User: What surface does this minibinder cover on its target, Homologous-pairing protein 2 homolog from Brachionus?

Target sequence: MSKNKNETIVLEYLVEQNKPFSAQDITNNLDGKLGKTVITNSLEKLAADNRIIEKLYGKQKVYMALQKIDTVNIKGQLRDLDEKIITSGAELNRIKQDNLKIESQLKSYGDKIPIKELESRIGDVNSEIQDLEKRIKLLKSSNVKIVSKEEKKKLDKEIEKYAKQWRKLKRIGKEMMDSILDNCNVKKKDLIEDLCIVLDEHENVQPPNI

Starting binder: PSELVRRALRNIFGFDVSGTKMLERIEREGGSFEGYKEFVRVLKVSIERIEKLLEEVEEEARN

Predicted complex (target, then binder):
Amino acid sequence: MSKNKNETIVLEYLVEQNKPFSAQDITNNLDGKLGKTVITNSLEKLAADNRIIEKLYGKQKVYMALQKIDTVNIKGQLRDLDEKIITSGAELNRIKQDNLKIESQLKSYGDKIPIKELESRIGDVNSEIQDLEKRIKLLKSSNVKIVSKEEKKKLDKEIEKYAKQWRKLKRIGKEMMDSILDNCNVKKKDLIEDLCIVLDEHENVQPPNI
Amino acid sequence: PSELVRRALRNIFGFDVSGTKMLERIEREGGSFEGYKEFVRVLKVSIERIEKLLEEVEEEARN
Repeated sequence: MSKNKNETIVLEYLVEQNKPFSAQDITNNLDGKLGKTVITNSLEKLAADNRIIEKLYGKQKVYMALQKIDTVNIKGQLRDLDEKIITSGAELNRIKQDNLKIESQLKSYGDKIPIKELESRIGDVNSEIQDLEKRIKLLKSSNVKIVSKEEKKKLDKEIEKYAKQWRKLKRIGKEMMDSILDNCNVKKKDLIEDLCIVLDEHENVQPPNI
Repeated sequence: PSELVRRALRNIFGFDVSGTKMLERIEREGGSFEGYKEFVRVLKVSIERIEKLLEEVEEEARN
């Protein structure tokens, strides 16, 4: 085997595995294809050429493949991740707002009247219906005629009209009686008896005011 | 006083008493619409009669 071929084998192993290994680890994992001395020399040469990374941890040397970093591709990946973060944040906010709306709607449904309260309201309405039916039955059994608001207003106006005339005529009658009493030698008592009059003062009643 | 004046006075004061008693009865019975309607009818007839008697009294006084 050529010297470069040994280095290539070791280099390809490190690149493929992409893990830190000691020279012993590589020797074991390669199943004796190369001696430890050949592997160690190959690792030292690859490290000296800056083709792999060599690190010393205490007394043990560990080797791994160079970590290829594509600066342009990394910047592109970072921008893509930033865009995904922004898009995901916007979507999260939209879902939060939708959840708040749904929660508000559920809360309004929870304010619906429970069945027990509905049963109570039905009982109250049925009691009111029974009361109204009783009142209707009383109105039908009594000879009471239902009167429109217009008819009552008209009657009230007629009562007022004729009550005024009644008071006018009573005043005229009193004036006529006073004139007779002043011009004739007749006692009020005798005139009242002669005319068969009963005064309102005697009955303790007055014409209506409406 | 003349008989016509006496008649007018009897009608005025007789109506006053009977009208007052009718109203009192209506209110005692709860003040029904039909009761007051009849009361108005009676008032109208009685007032018209008395007004005619008073016109006759005035005409008698002019002669």

Reply: The binder's two helices cover a largely hydrophobic helical face of the target, roughly Glu151 to Ile180, and the stretch from Asp194 to Pro208, much of it loop. All structures and binding effects here are computed, with none measured. Each step mutates the parent, meaning the best design so far.

User: What does V5E+R10W do in the first helix?

Reply: Predicted affinity holds level. Glu5 rests against the target's Met176 as valine does, and Trp10, like the arginine it replaces, only grazes the region around the target's Leu195. The starting design stays the parent.

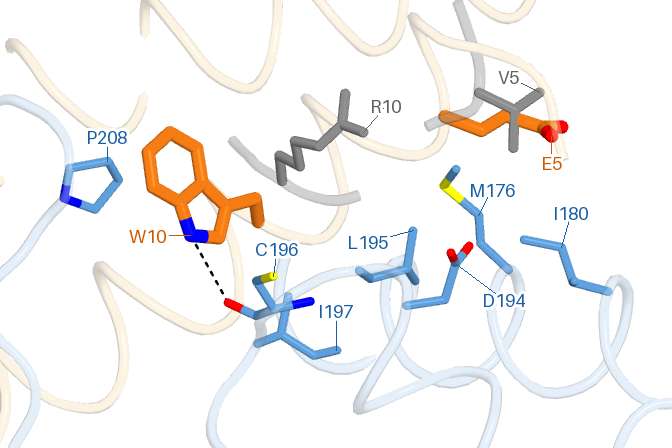
R10W and V5E near the target's Met176 and Leu195, with old side chains gray, new ones orange and target residues blue. The close-ups each come from a single predicted structure, whose polar contacts are dashed; the discussion ignores those that don't recur across predictions.

User: And I12G+Y36R?

Reply: This pair is predicted to bind far worse, and is dropped. In the parent, Ile12 covers the target's Gly173 and Tyr36 meets its Ile159. The variant cannot be placed reliably, but glycine plausibly leaves a gap and weakens the helix, while arginine brings charge to a nonpolar contact.

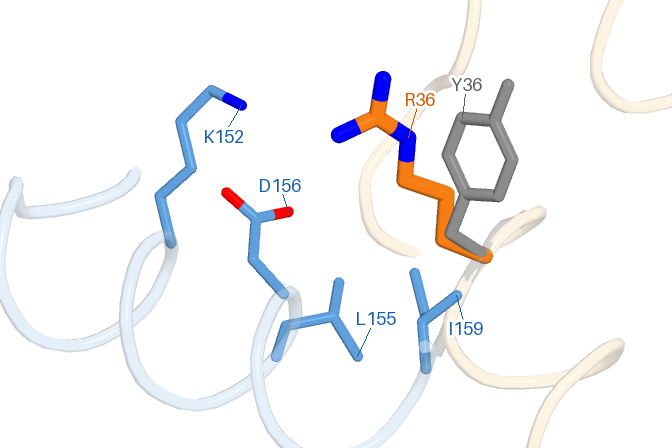
Y36R laid onto the parent's pose, near the target's Leu155 and Ile159.

User: How does T20K+L54M fare?

Reply: It ties in the prediction, so the parent stands. Lys20 keeps threonine's contact with the target's Val205 and adds Trp166, Gln206 and a salt bridge to Asp200. Nearby Lys170 on the target may offset that gain through repulsion. Met54 trades the target's Ile172 for Met176.

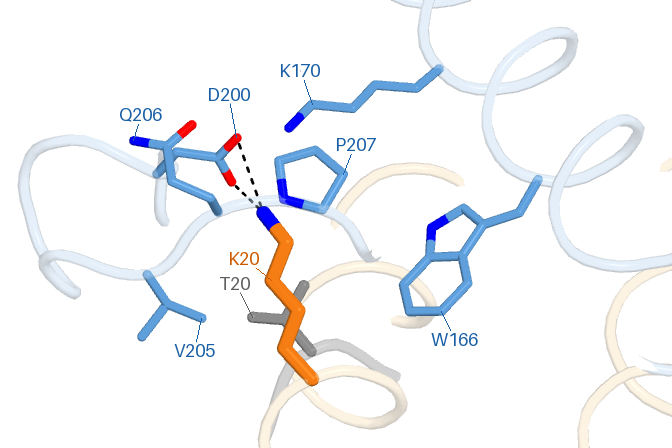
T20K among the target's Trp166, Lys170, Asp200 and Val205.

User: What about F13L+F39M?

Reply: No real change in binding is expected, and neither mutation is kept. Phe13 spans the target's Gly173, Met177, Ile197 and Leu199, whereas leucine retains only Met177. Met39 loses phenylalanine's contact with the target's Pro208, and the binder shifts. These losses leave the tie unexplained.

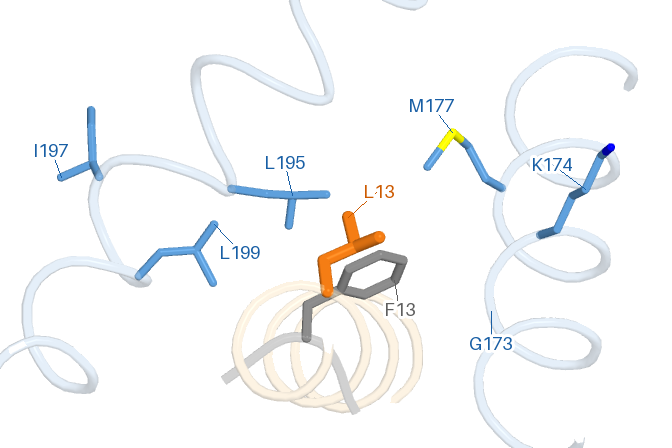
F13L beside the target's Gly173, Met177, Ile197 and Leu199.

User: What comes of F13I+F33Y+V40I?

Reply: Predicted binding is about equal, leaving the parent in place. Ile13 only brushes the patch that phenylalanine fills, though the binder's Leu9 now reaches the target's Met177, perhaps compensating. Tyr33 keeps the target's Glu151 and Leu155 but loses Val147. Ile40 matches valine's contacts, so that site seems to accept an extra carbon.

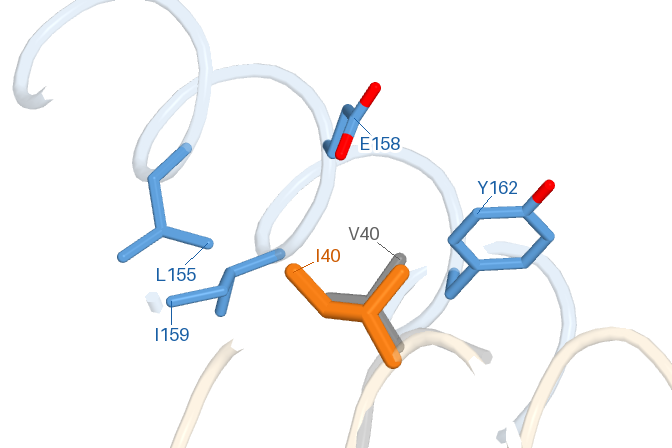
V40I against the target's Leu155, Glu158, Ile159 and Tyr162.

User: How about L9F+D16N+E34D?

Reply: It comes out behind in the prediction and is discarded. Phe9 gives up the target's Gly173 for Met176, Met177 and Ile180, while the binder's Pro1 loses Ile180. Asn16 keeps aspartate's hydrogen bond to the target's Trp166 but forfeits the salt bridge to Lys170. Position 34 has no lasting contact either way. The cost cannot be pinned on one mutation.

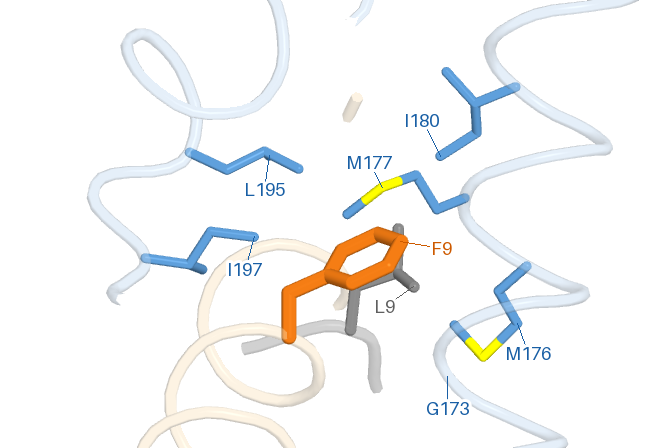
L9F near the target's Gly173, Met176, Met177 and Ile180.

User: What happens with F33Y+L54M?

Reply: The pair is expected neither to help nor to hurt, and is left out. Tyr33 preserves phenylalanine's contacts with the target's Val147, Glu151 and Leu155, suggesting room for a hydroxyl. Met54 again moves from the target's Ile172 to Met176, exchanging one nonpolar partner for another.

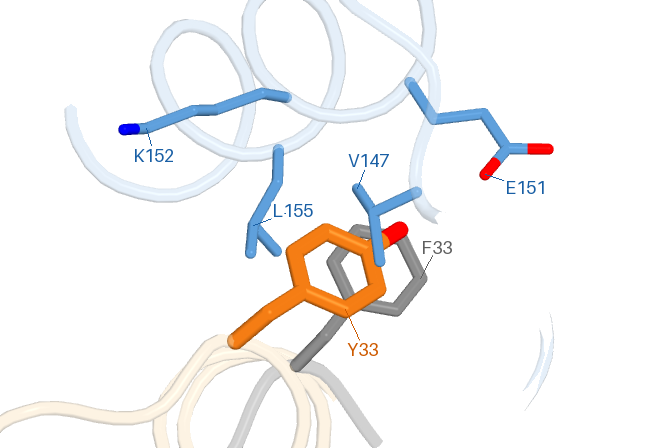
F33Y beside the target's Val147, Glu151 and Leu155.

User: And F15L+E34D+L54V?

Reply: This is an equally good predicted binder, so the parent remains. Leu15 still meets the target's Trp166, Val54 still meets its Ile172, and Asp34 stays clear of it. Smaller hydrophobic side chains appear sufficient at 15 and 54.

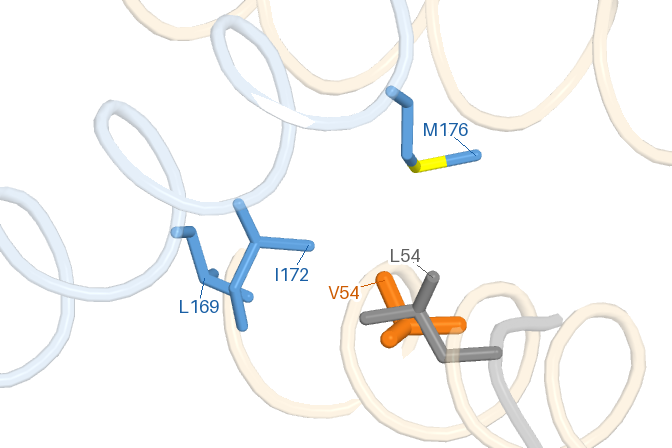
L54V near the target's Leu169, Ile172 and Met176.

User: What does L23E+F33I do?

Reply: Predicted affinity falls, and both mutations are set aside. The parent's Leu23 lies against the target's Pro208, and its Phe33 against Val147, Glu151 and Leu155. With no dependable pose for the variant, the cause is uncertain: glutamate may suit the nonpolar proline poorly, or isoleucine may lack the ring's reach.

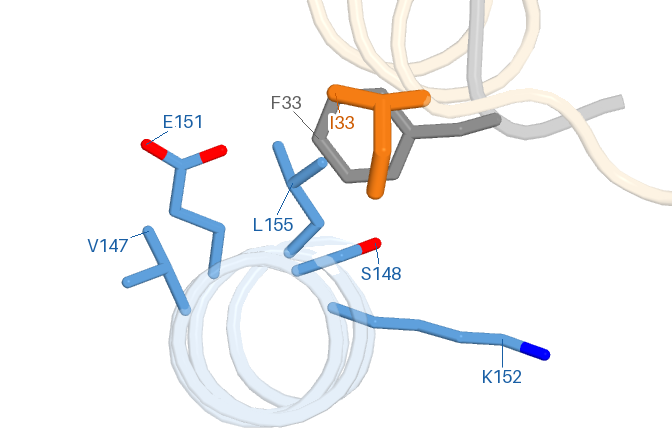
F33I near the target's Val147, Glu151 and Leu155.

User: How does R6M+L9F+F33K compare?

Reply: It draws level in the prediction and is not adopted. Met6 gives up arginine's salt bridge to the target's Asp194 and touches Ile180, while Lys33 replaces the ring's packing with a salt bridge to the target's Glu151. Phe9 spreads across the target's Met176, Met177, Ile180 and Leu191, but the pose moves and the binder's Phe13 loses much of its patch. Gains and losses may cancel.

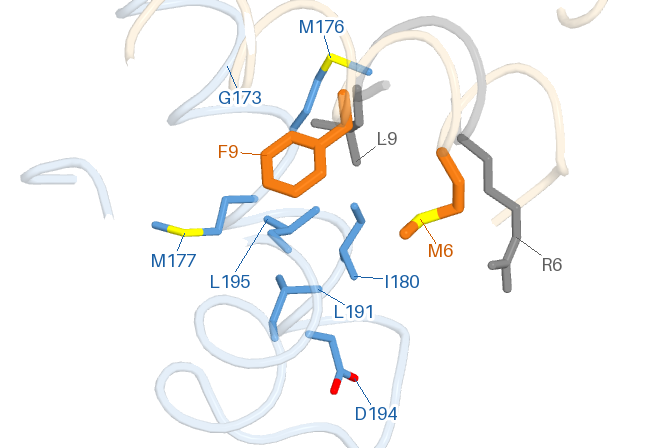
L9F and R6M near the target's Met177, Ile180, Asp194 and Leu195.

User: What about T20F+L43Y?

Reply: These mutations together are expected to hurt, so the parent is unchanged. Its Thr20 touches the target's Val205, and its Leu43 nestles against Tyr162 and Trp166. The variant's placement is uncertain, but rigid rings may crowd these sites, even though position 20 tolerates a flexible lysine.

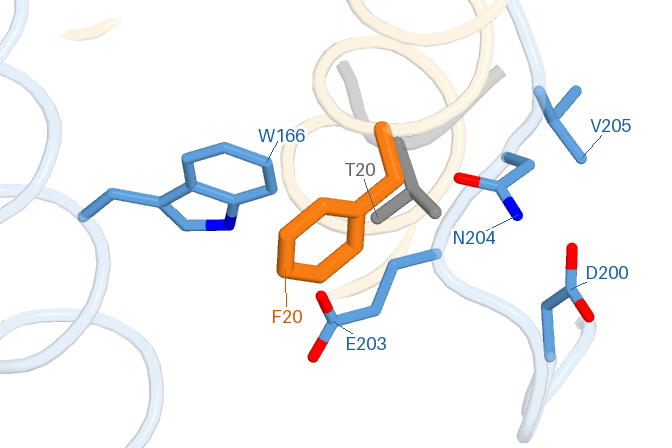
T20F near the target's Trp166, Asp200 and Val205.

User: And P1M+D16S?

Reply: It is predicted to bind better and becomes the parent. Met1 keeps proline's contact with the target's Ile180 and adds Leu195. Asp16 forms a salt bridge with the target's Lys170 but sits near its like-charged Asp200, whereas Ser16 hydrogen bonds to Asp200. Turning repulsion into attraction could contribute. Removing the charge is no guarantee, since the variant carrying Asn16, which lacks that bond, falls behind.

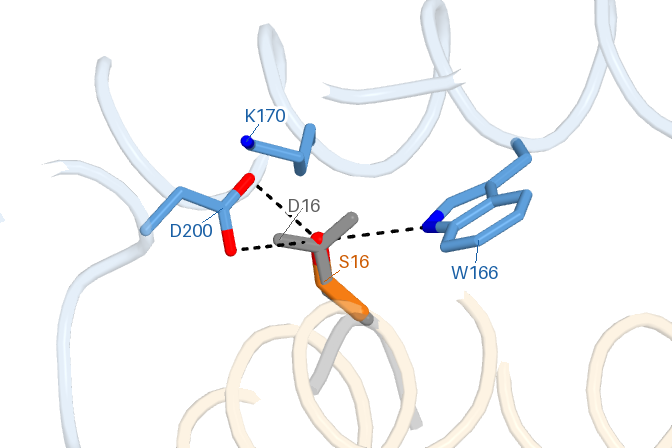
D16S among the target's Trp166, Lys170 and Asp200, with the old binder laid onto the new pose.

User: What does M1P+Y36F do to this parent?

Reply: It makes a poorer predicted binder, so Met1 and Tyr36 stay. Restoring proline loses the target's Leu195, while Phe36 meets the target's Ile159 just as tyrosine does. That hints that methionine is useful, though the missing hydroxyl could also matter.

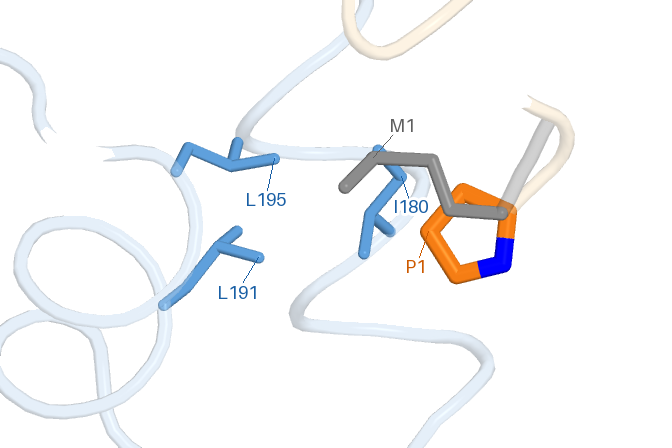
M1P near the target's Ile180, Leu191 and Leu195.

User: How does L54E+V57D fare, late in the second helix?

Reply: Predicted affinity falls sharply, and the pair is rejected. The parent's Leu54 contacts the target's Ile172 and Met176, and its Val57 skims Met176. No trustworthy pose emerges for the variant. Since methionine and valine are tolerated at 54, the likely trouble is placing carboxylates, which favor water, against a greasy surface.

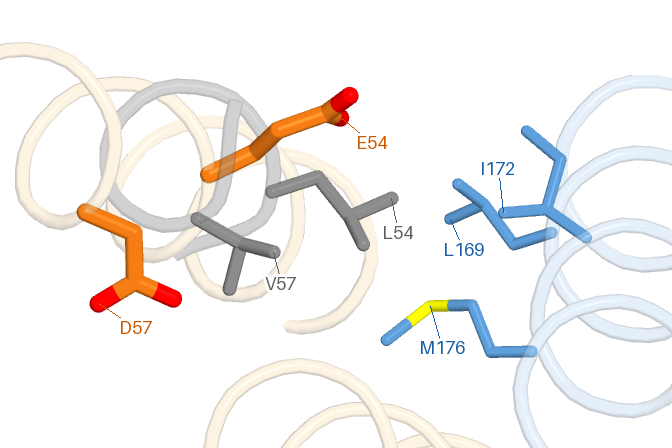
L54E and V57D laid onto the parent's pose, near the target's Ile172 and Met176.

User: What about A8M+L9I?

Reply: The variant is predicted to bind worse and goes no further. Met8 engages the target's Met176 more fully than alanine, but the binder's Val5 and Leu54 lose that partner. Ile9 keeps the target's Leu195, yet both it and the binder's Ile12 lose the target's Gly173. Added bulk or altered branching may prevent close seating.

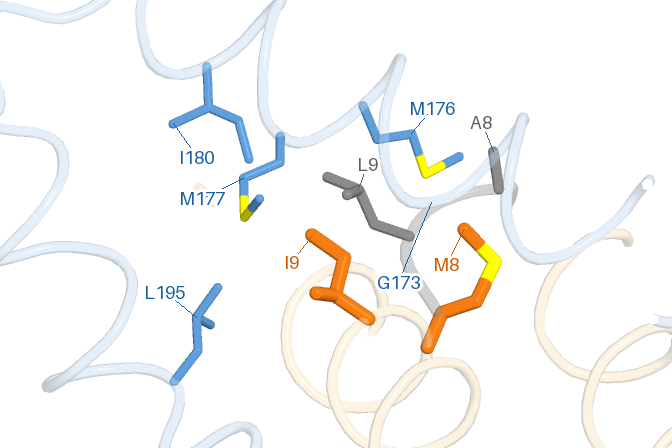
L9I and A8M near the target's Gly173, Met176 and Leu195.

User: And R10W+T20S?

Reply: This one comes out ahead in the prediction and is the new parent. Where Arg10 touches the target's Leu195, Trp10 reaches Lys116 and hydrogen bonds to the backbone of Cys196. Ser20 keeps threonine's contact with the target's Val205 and adds a hydrogen bond to the Gln206 backbone. Both can thus grip the loop's main chain, but neither earns sole credit, and R10W alongside V5E brings no predicted gain.

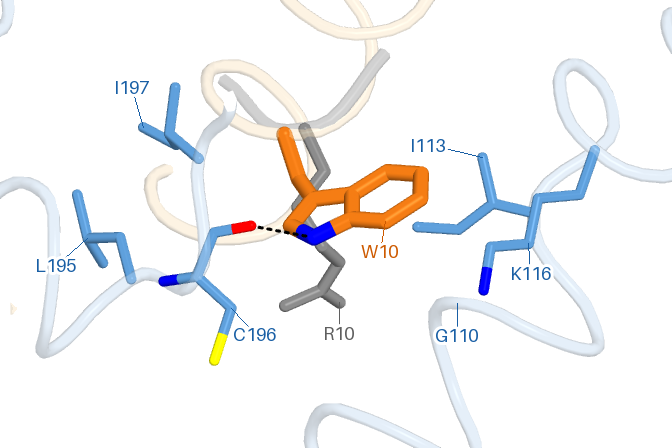
R10W near the target's Lys116, Leu195 and Cys196, with the old binder laid onto the new pose.

User: What does E3I+G19S+R41I do?

Reply: Predicted affinity rises, and all three mutations are carried forward. Ser19 leans on the target's Trp166, which glycine hardly reaches. The pose shifts, bringing the binder's Ser20 to Trp166 as well, while its Trp10 loses the hydrogen bond. Positions 3 and 41 have no lasting target contact before or after, so any effect from them is presumably indirect.

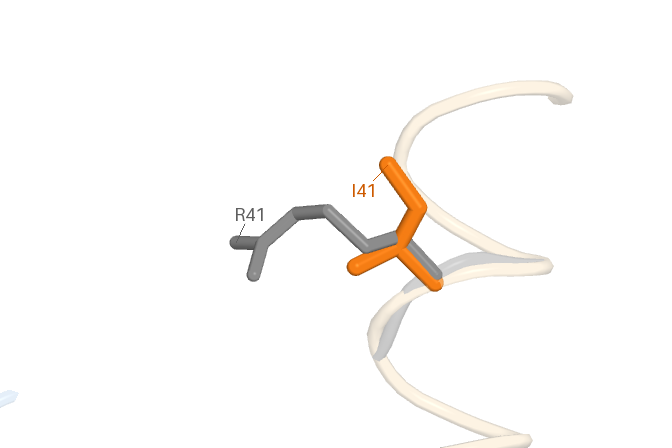
R41I with the old binder laid onto the new pose and no target residue close enough to draw.

User: Which design is best overall?

Reply: That one, carrying P1M+E3I+R10W+D16S+G19S+T20S+R41I. It is predicted to bind far better than the start, with a confidently modelled interface.

Final binder: MSILVRRALWNIFGFSVSSSKMLERIEREGGSFEGYKEFVIVLKVSIERIEKLLEEVEEEARN

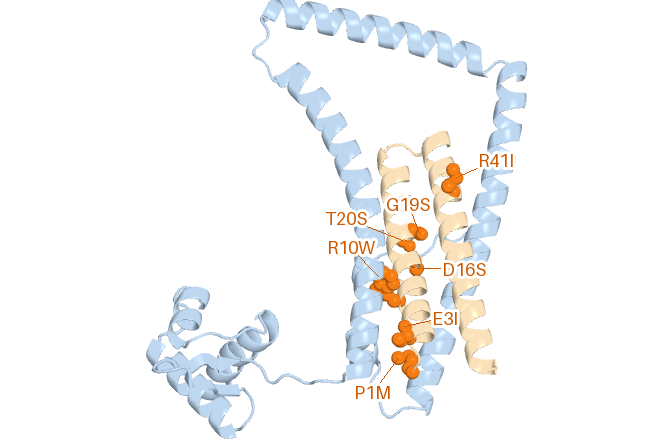
The whole final complex, with the target pale blue, the binder pale orange and side chains that differ from the start as orange spheres.

User: So what does this target want from a binder?

Reply: The predictions favor broad hydrophobic coverage, although mutations come in groups, so individual preferences are inferences. On the binder's first helix, Leu9, Ile12 and Phe13 cover the area around the target's Gly173, with Met1 reaching its Ile180 and Leu23 its Pro208. On the second, Tyr36, Val40, Leu43, Ile47, Ile50 and Leu54 follow the target's helix from Leu155 to Ile172. Binder positions 13, 15, 40 and 54 accept other nonpolar residues, and 33 tolerates tyrosine or lysine.

Around the target's Trp166 and neighboring loop, the predictions favor small polar side chains. In the best design, Ser16 hydrogen bonds to the target's Trp166 and Asp200, Ser19 touches Trp166, and Ser20 bonds to the Gln206 backbone.

They argue most strongly against acids at binder positions 54 and 57 together, and glycine at 12 paired with arginine at 36. Also disfavored are rings at both 20 and 43, glutamate at 23 with isoleucine at 33, and methionine at 8 with isoleucine at 9.